Target, a histidine kinase from Rhodobacterales: MLVRDILSTKQIGKIISVATTDKISAAAELLSEMRIGAVIVRDAGNEIDGILSERDIVRALGRSGSGCLTDLVSALMTSNVKSCAPTDTTQQVMQMMSDGRFRHMPVMEDGKLVGVISIGDVVAARIKEVQFENDSMAEMLAGNI

Starting design, a 93-residue minibinder: SREEIEREVMRMVREVERDFRDVLRRFPDEPDSFQDLVFRLFMRMVQNNMKGMRGEDEVDEETFEELLNDPEVDLDEEEKEEYRRLFRRWKRR

This is the structural model for those sequences.
């Protein structure tokens, strides 16, 4: 399966984002409201300035307590964002997420942000691939003529 | 293999659980509102990591007990009881 296949099953619409100058509390509220694990950070005119995840927020709470909630998104976001392409395989993306210890990737095509995929999306696709392979092998071993 | 994929997911979930544990250990006297916020984020992260394996259903009590009893997370019995209290509050909301 390709990243493109994952994107085609997700609802097409506006990419959910926050500005670099928004507060962490606003990002946390948006993550909860939209039921997503990460938001794109971008200011007007930019495709992407960074990414901010729920895990980033928990780690900040672990360093500073609730005081971090009034900090700016720019202070906590990941600004050197690893991205993938629609033509990347789900296996390649899972390996990248595992190696880099991140759980969300922006999808970039021709310099444009076309979506965001999560580890949950990738794992679901990978499990479907493995399940299909196992079912095909079981049919061979069962002697289907 | 599916077993390899599931093992990697559970490694990621344990990392999240340790992050949560470390926050609560550092700030044991914070009010319930702080503890509930951190727990809410924790539960969302667990759900997000596991949704490919378990679907989009919320973490149920059985799954939560399995996470509490994972020996690689190193929780004592007092901490487990505190986490059960947080889970019960979270379920009511």
């Amino acid at each position: 399966m390709l990243v493109r296949d994952i994107l085609s099953t997700k609802q097409i619409g506006k990419i959910i984002s926050v500005a670099t100058t928004d507060k962490i509390s606003a990002a946390a509220e948006l993550l909860s409201e939209m039921r997503i694990g990460a938001v794109i950070v971008r200011d007007a005119g930019n495709e992407i300035d960074g990414i901010l995840s729920e895990r980033d927020i928990v780690r900040a709470l672990g360093r500073s307590g609730s005081g971090c909630l009034t900090d700016l998104v720019s202070a906590l976001m990941t600004s050197n964002v690893k991205s993938c392409a629609p033509t990347d395989t789900t296996q390649q993306v899972m390996q990248m997420m595992s190696d880099g210890r991140f759980r969300h990737m922006p999808v970039m095509e021709d310099g444009k942000l076309v979506g965001v995929i999560s580890i949950g999306d990738v794992v679901a696709a990978r499990i479907k691939e493995v399940q299909f392979e196992n079912d095909s092998m079981a049919e061979m071993l069962a002697g289907n003529i | 293999s599916r077993e390899e994929i599931e093992r990697e997911v559970m490694r990621m979930v344990r990392e999240v659980e340790r992050d949560f544990r470390d926050v609560l250990r550092r700030f044991p006297d914070e009010p319930d509102s702080f503890q509930d916020l951190v727990f809410r984020l924790f539960m969302r992260m667990v759900q997000n990591n596991m949704k490919g394996m378990r679907g989009e259903d919320e973490v149920d009590e059985e799954t939560f007990e399995e996470l509490l009893n994972d020996p690689e997370v190193d929780l004592d019995e007092e901490e487990k009881e505190e986490y059960r209290r947080l889970f019960r509050r979270w379920k009511r909301r």

The site on the target is mostly helical. Met94, Ile119, Val123 and Ile127 form a hydrophobic patch, and Arg55, Arg59, Arg101 and Arg103 supply positive charge. Beyond Val58 and Leu61, Gly62 and Gly65 leave the target's backbone accessible. The binder meets this surface with its first two helices and the loop between them.

All structures and effects described here come from computation, and none has been checked by experiment. Each design makes one substitution in the parent, the best binder up to that point.

## Design 1

Serine 1, at the binder's N-terminus, is changed to phenylalanine. The serine only grazes target Val130. The substitution is predicted to be severely damaging, and no reliable binding pose emerges. So slight an original contact does not explain the loss.

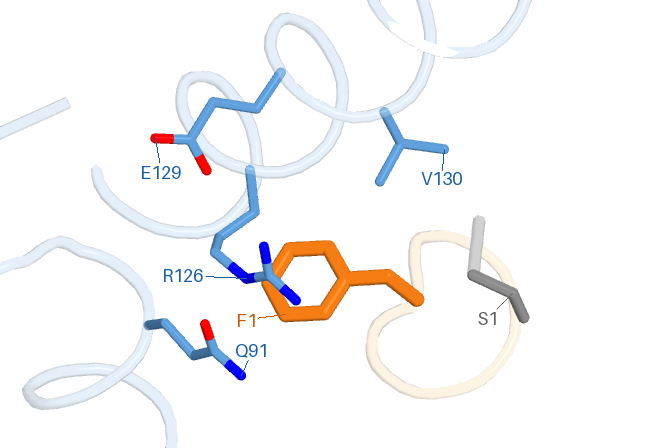
Serine 1 (gray) to phenylalanine (orange), overlaid on the parent's pose, with target Gln91, Arg126, Glu129 and Val130 in blue. The close-ups each come from a single predicted structure, whose polar contacts are dashed; the discussion ignores those that don't recur across predictions.

## Design 2

Glycine 52 to alanine adds a methyl group where helix 2 lightly meets target Gly120, Val123, Ala124 and Ile127. Predicted binding is reduced. The binder adopts a different pose, with its Ala52 against target Leu141, suggesting that the original arrangement has little room for a side chain here.

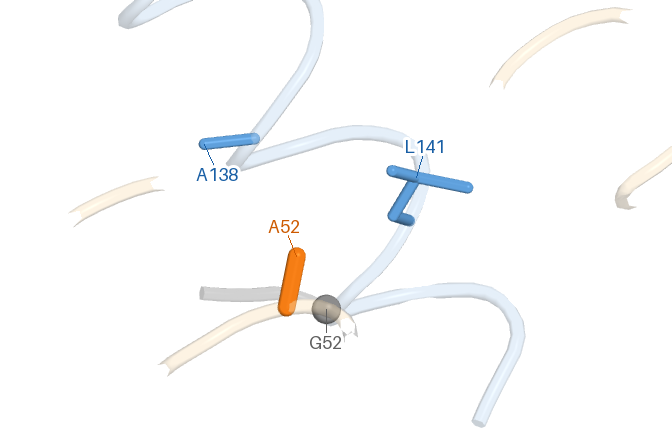
Glycine 52 to alanine, with the parent overlaid on the variant's pose near target Ala138 and Leu141.

## Design 3

Asparagine 49 to valine replaces a helix 2 residue that hydrogen-bonds to target Arg103. The change is expected to reduce affinity sharply, and the binder cannot be placed with confidence. Valine's branched, nonpolar side chain is probably a poor partner for the arginine.

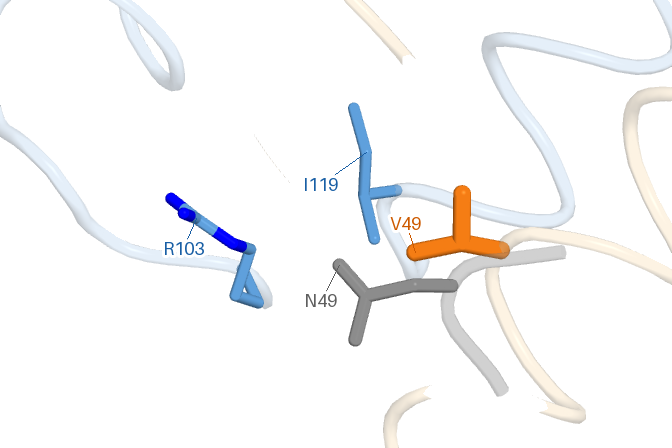
Asparagine 49 to valine, with target Arg103 and Ile119.

## Design 4

In the binder's connecting loop, phenylalanine 27 is changed to methionine. The ring rests on target Gly62 and Gly65. This is predicted to destabilize the complex greatly, leaving no dependable pose. A flexible chain may cover the exposed backbone less well than a flat ring.

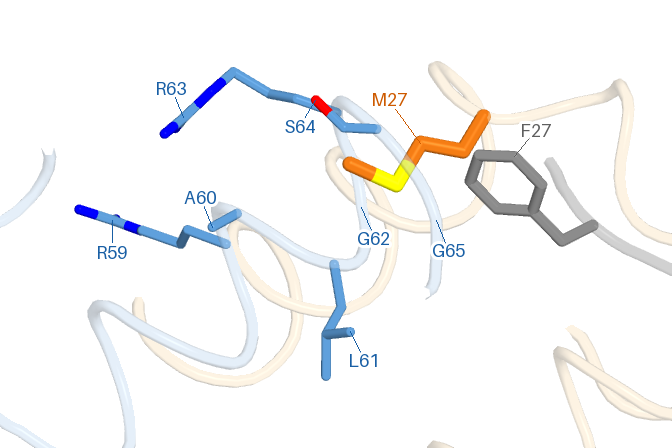
Phenylalanine 27 to methionine on the parent's pose, with target Arg59 through Gly65.

## Design 5

Arginine 26 to glutamate reverses a charge at the end of helix 1, where the arginine hydrogen-bonds to the backbone of target Gly62. Predicted binding is greatly reduced, and the pose becomes uncertain. A likely reason is that glutamate cannot donate a hydrogen bond to a backbone carbonyl.

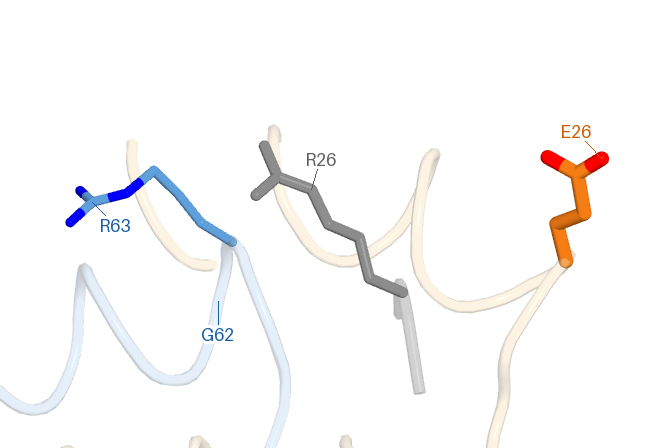
Arginine 26 to glutamate on the parent's pose, with target Gly62 and Arg63.

## Design 6

Glutamate 15 to alanine shortens a helix 1 residue that forms salt bridges with target Arg55, Arg101 and Arg103. The substitution is predicted to diminish binding drastically. No convincing complex is found, probably because the arginine cluster loses a shared counter-charge.

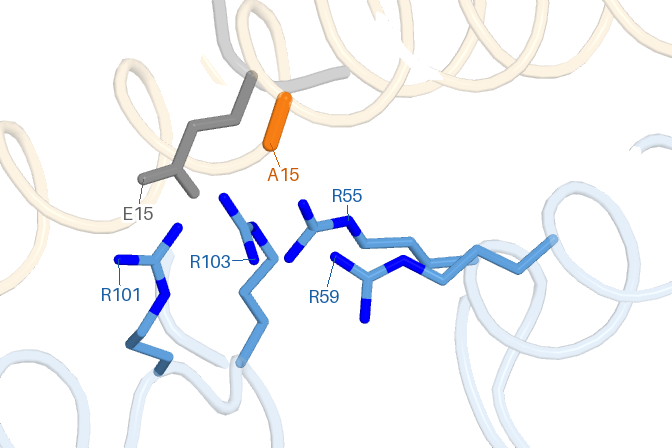
Glutamate 15 to alanine on the parent's pose, with target Arg55, Arg59, Arg101 and Arg103.

## Design 7

Glutamate 15 to phenylalanine offers the same three target arginines an aromatic ring in place of a carboxylate. This is predicted to be highly damaging, with no trustworthy pose. Rings can stack against arginine, but the two substitutions at this position together point to a need for negative charge.

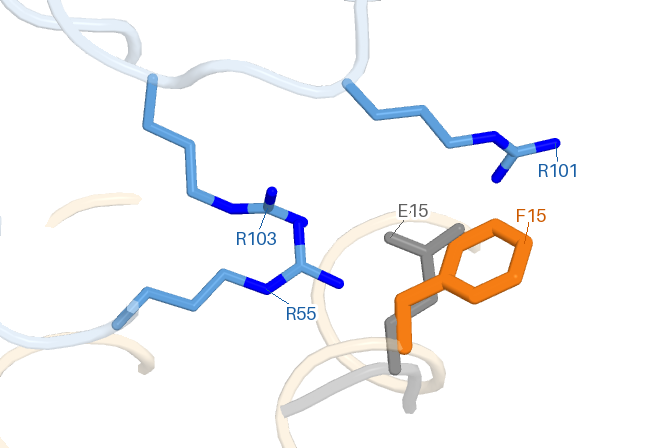
Glutamate 15 to phenylalanine, with target Arg55, Arg101 and Arg103.

## Design 8

Asparagine 49 to glutamine extends by one carbon the side chain that hydrogen-bonds to target Arg103. The change is expected to reduce affinity, though less than valine does. The binder's Gln49 still makes the bond, so the amide appears suitable while the extra length may fit awkwardly.

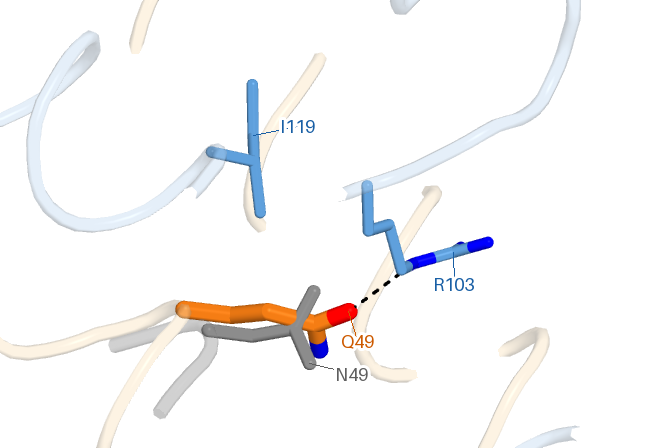
Asparagine 49 to glutamine, with target Arg103 and Ile119.

## Design 9

Glutamate 8 in helix 1 is changed to lysine. The glutamate lies against target Met94 and hydrogen-bonds to target Ser98. Predicted binding falls steeply, and no pose is well supported. Lysine may forfeit that bond while adding positive charge opposite an already basic site.

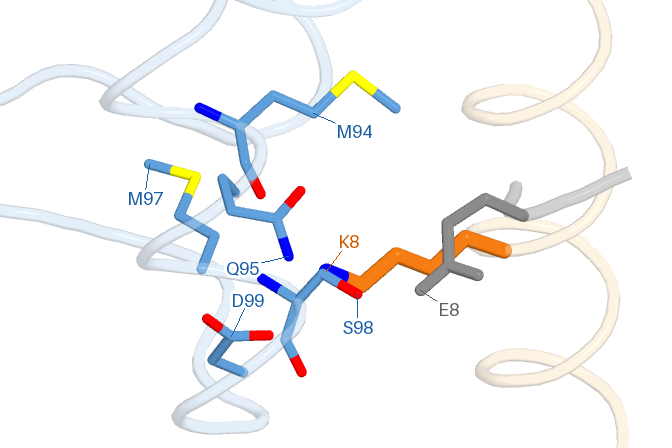
Glutamate 8 to lysine on the parent's pose, with target Met94, Gln95, Met97, Ser98 and Asp99.

## Design 10

Phenylalanine 34 to aspartate replaces a helix 2 ring that covers target Gly65 and Ser66. The substitution is predicted to destabilize the complex severely, and the binder has no clear placement. A small charged group probably covers little of this surface and is costly to bury. The starting design remains the parent.

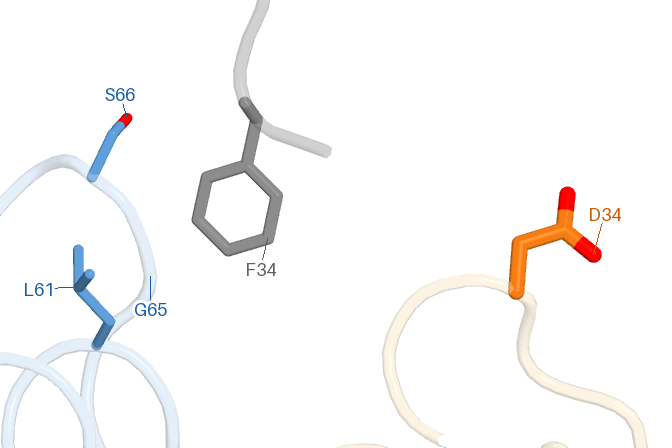
Phenylalanine 34 to aspartate on the parent's pose, with target Leu61, Gly65 and Ser66.

## Design 11

Methionine 53 to leucine alters a helix 2 residue in contact with target Ile127. The substitution is predicted to be advantageous, and this design becomes the parent. The leucine reaches both Val123 and Ile127 of the target, so its branched shape may fit the hydrophobic patch more closely. Elsewhere, binder Arg2, Glu8 and Glu15 gain packing against target Ile127, Ser98 and Arg101, respectively.

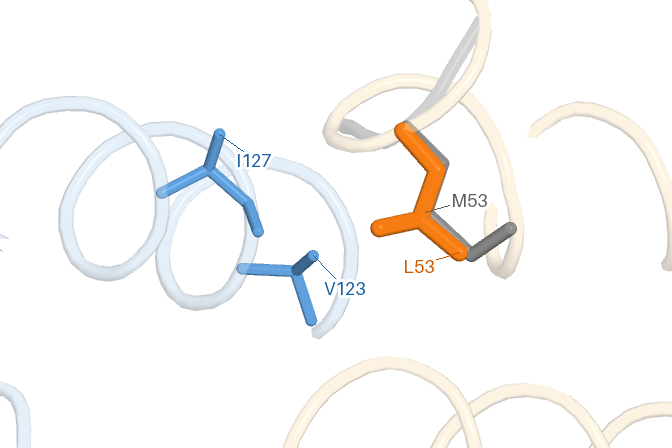
Methionine 53 to leucine, with target Val123 and Ile127.

## Design 12

Leucine 41 to phenylalanine enlarges a helix 2 side chain seated against target Glu54 and Val58. Predicted binding is much reduced, with no credible pose. The ring may be too bulky for the space between the binder and target helices.

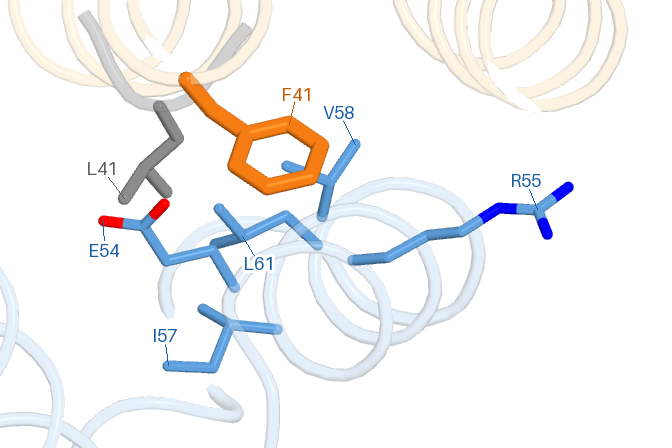
Leucine 41 to phenylalanine on the parent's pose, with target Glu54, Arg55, Ile57, Val58 and Leu61.

## Design 13

Asparagine 48 in helix 2 is changed to aspartate. In the parent, it hydrogen-bonds to target Ser118 and shares a backbone-to-backbone hydrogen bond with target Gly120. The change is expected to reduce affinity greatly, and the complex is no longer modelled reliably. Since the shape hardly changes, the added charge or the lost side-chain donor is the likely cause.

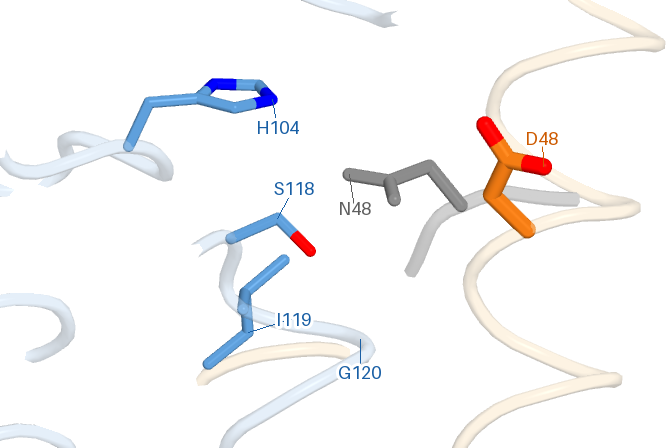
Asparagine 48 to aspartate on the parent's pose, with target His104, Ser118, Ile119 and Gly120.

## Design 14

Methionine 45 to phenylalanine places a ring where helix 2 presses on target Glu54, Arg55 and Val58. This is predicted to diminish binding severely, leaving the pose in doubt. As at binder position 41, one turn away, a rigid aromatic group seems hard to accommodate.

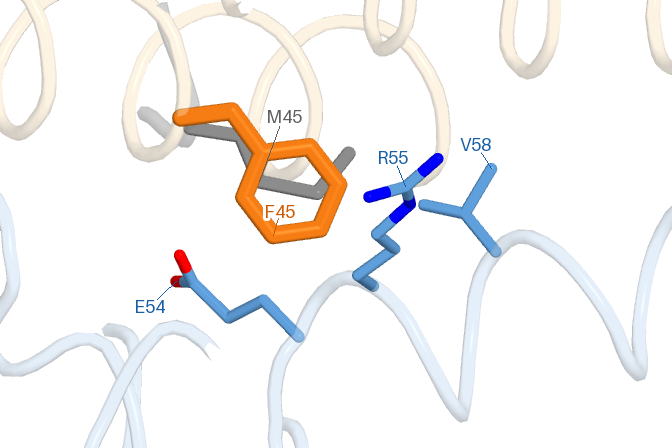
Methionine 45 to phenylalanine, with target Glu54, Arg55 and Val58.

## Design 15

Phenylalanine 27 to histidine changes the loop residue that now lies over target Gly62, Ser64 and Gly65. The substitution is predicted to boost binding and is carried forward alongside Leu53. Histidine stays against target Gly62 and adds hydrogen bonds to the backbone of target Leu61 and Gly62. It probably benefits from being both flat, unlike methionine, and polar. Packing is lost between binder Asp19 and target Arg59, and between binder Leu53 and target Val123.

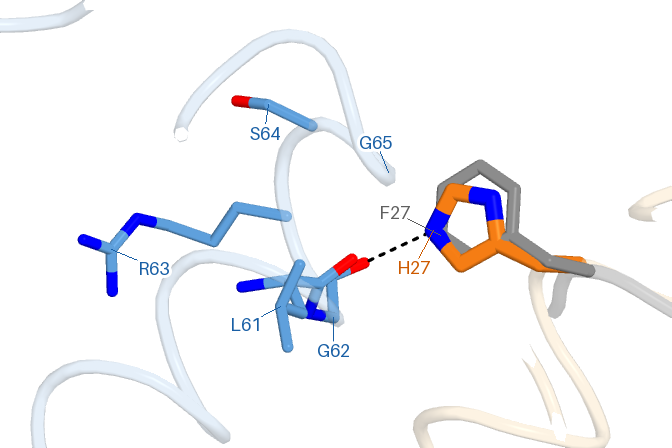
Phenylalanine 27 to histidine, with target Leu61 through Gly65.

## Design 16

Valine 38 to alanine trims a helix 2 residue that just brushes target Leu61. Predicted binding is improved, making this design the new parent. The alanine has only marginal contact with target Val58 and Leu61. However, binder Val16 and Asp19 gain packing against target Arg55 and Arg59, respectively, and binder His27 adds a hydrogen bond to the backbone of target Gly65. The smaller side chain may let the surfaces settle closer together.

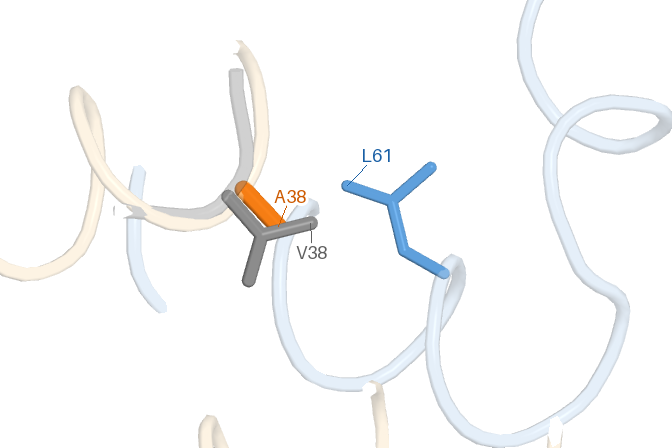
Valine 38 to alanine, with target Leu61.

## Design 17

Alanine 38 to arginine introduces a long, charged side chain at that light contact with target Val58 and Leu61. The change is predicted to be very damaging and yields no reliable pose. Crowding beside these nonpolar residues is plausible, consistent with the preference for alanine over valine.

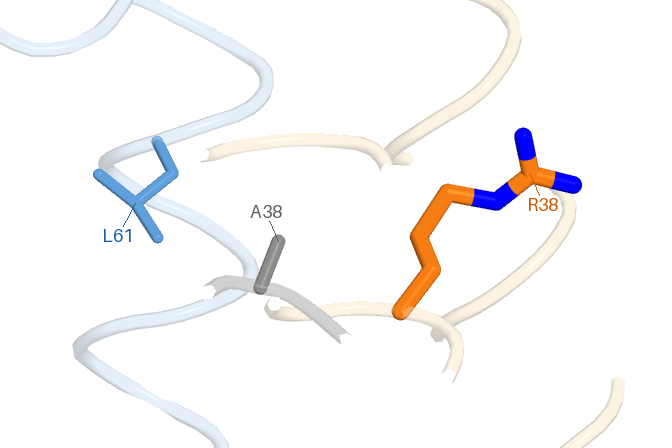
Alanine 38 to arginine on the parent's pose, with target Leu61.

## Design 18

Aspartate 19 in helix 1 is changed to glutamine. The aspartate forms a salt bridge with target Arg55 and leans on target Arg59. This is predicted to destabilize the complex. Glutamine packs against and hydrogen-bonds to target Arg55, but a neutral amide probably cannot replace the charge pair. Binder Ile5 and Val16 also lose contact with target Met94 and Arg55, respectively, and binder Met12 loses its backbone hydrogen bond to target Arg103.

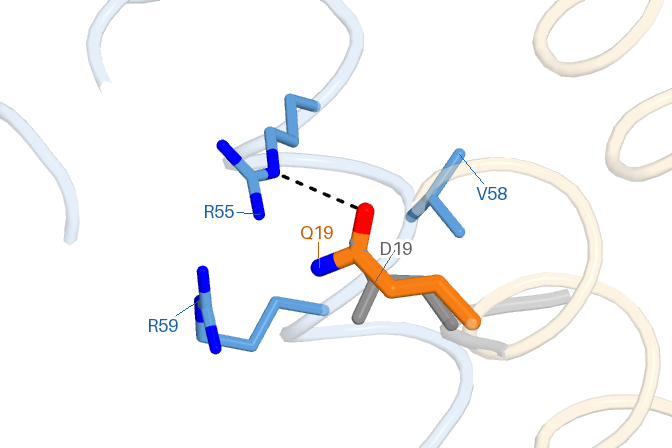
Aspartate 19 to glutamine, with target Arg55, Val58 and Arg59.

## Design 19

Asparagine 49 to aspartate adds a charge to a residue that, in this parent, only skims target Arg103 and Ile119. Predicted binding is essentially unchanged, and the parent is retained. The aspartate forms a salt bridge with target Arg103, while binder Glu15 trades its own bridge to that arginine for one to target Arg55. The gains and the loss may roughly cancel.

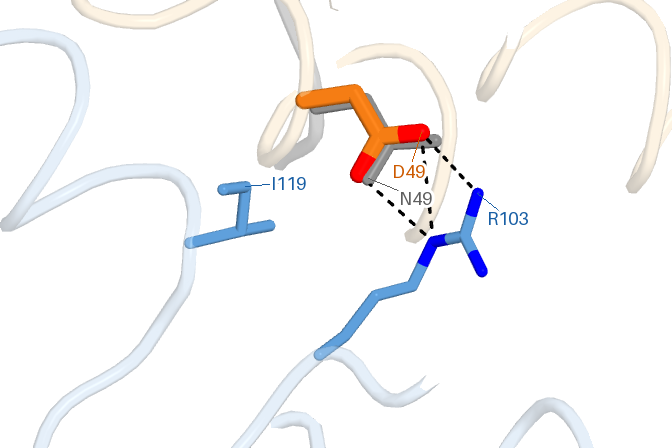
Asparagine 49 to aspartate, with target Arg103 and Ile119.

## Final design and target preferences

The best design is design 16: SREEIEREVMRMVREVERDFRDVLRRHPDEPDSFQDLAFRLFMRMVQNNMKGLRGEDEVDEETFEELLNDPEVDLDEEEKEEYRRLFRRWKRR

It combines methionine 53 to leucine, phenylalanine 27 to histidine and valine 38 to alanine. Predicted binding is greatly improved over the starting design, and the interface is modelled with confidence.

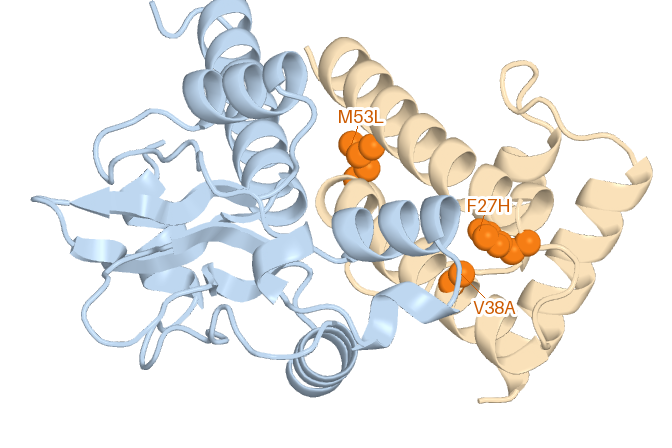
The final complex, with the target in pale blue, the binder in pale orange and the side chains that differ from the start as orange spheres.

Opposite the target's arginines, the predictions favor acidic residues at binder positions 15 and 19. Position 49 suits a short polar side chain, asparagine or aspartate, more than glutamine or valine. Negative charge is not favored everywhere, however: binder Arg26 and Asn48 are strongly preferred to the acidic replacements tried.

Along the target's helices, the predictions favor aliphatic packing, with binder Leu41 and Met45 against target Glu54 and Val58, and binder Leu53 against target Val123 and Ile127. Binder Ile5, Val9 and Met12 also cover the hydrophobic patch, although no design varies them. Over the target's glycine-rich stretch, flat rings are preferred: phenylalanine at binder position 34, and at 27 a histidine that can also hydrogen-bond to the backbone.

Small residues are favored at two further binder positions, alanine at 38 and glycine at 52. The predictions argue against enlarging either, against phenylalanine at positions 1, 41 or 45, and against reversing the charge of binder Glu8.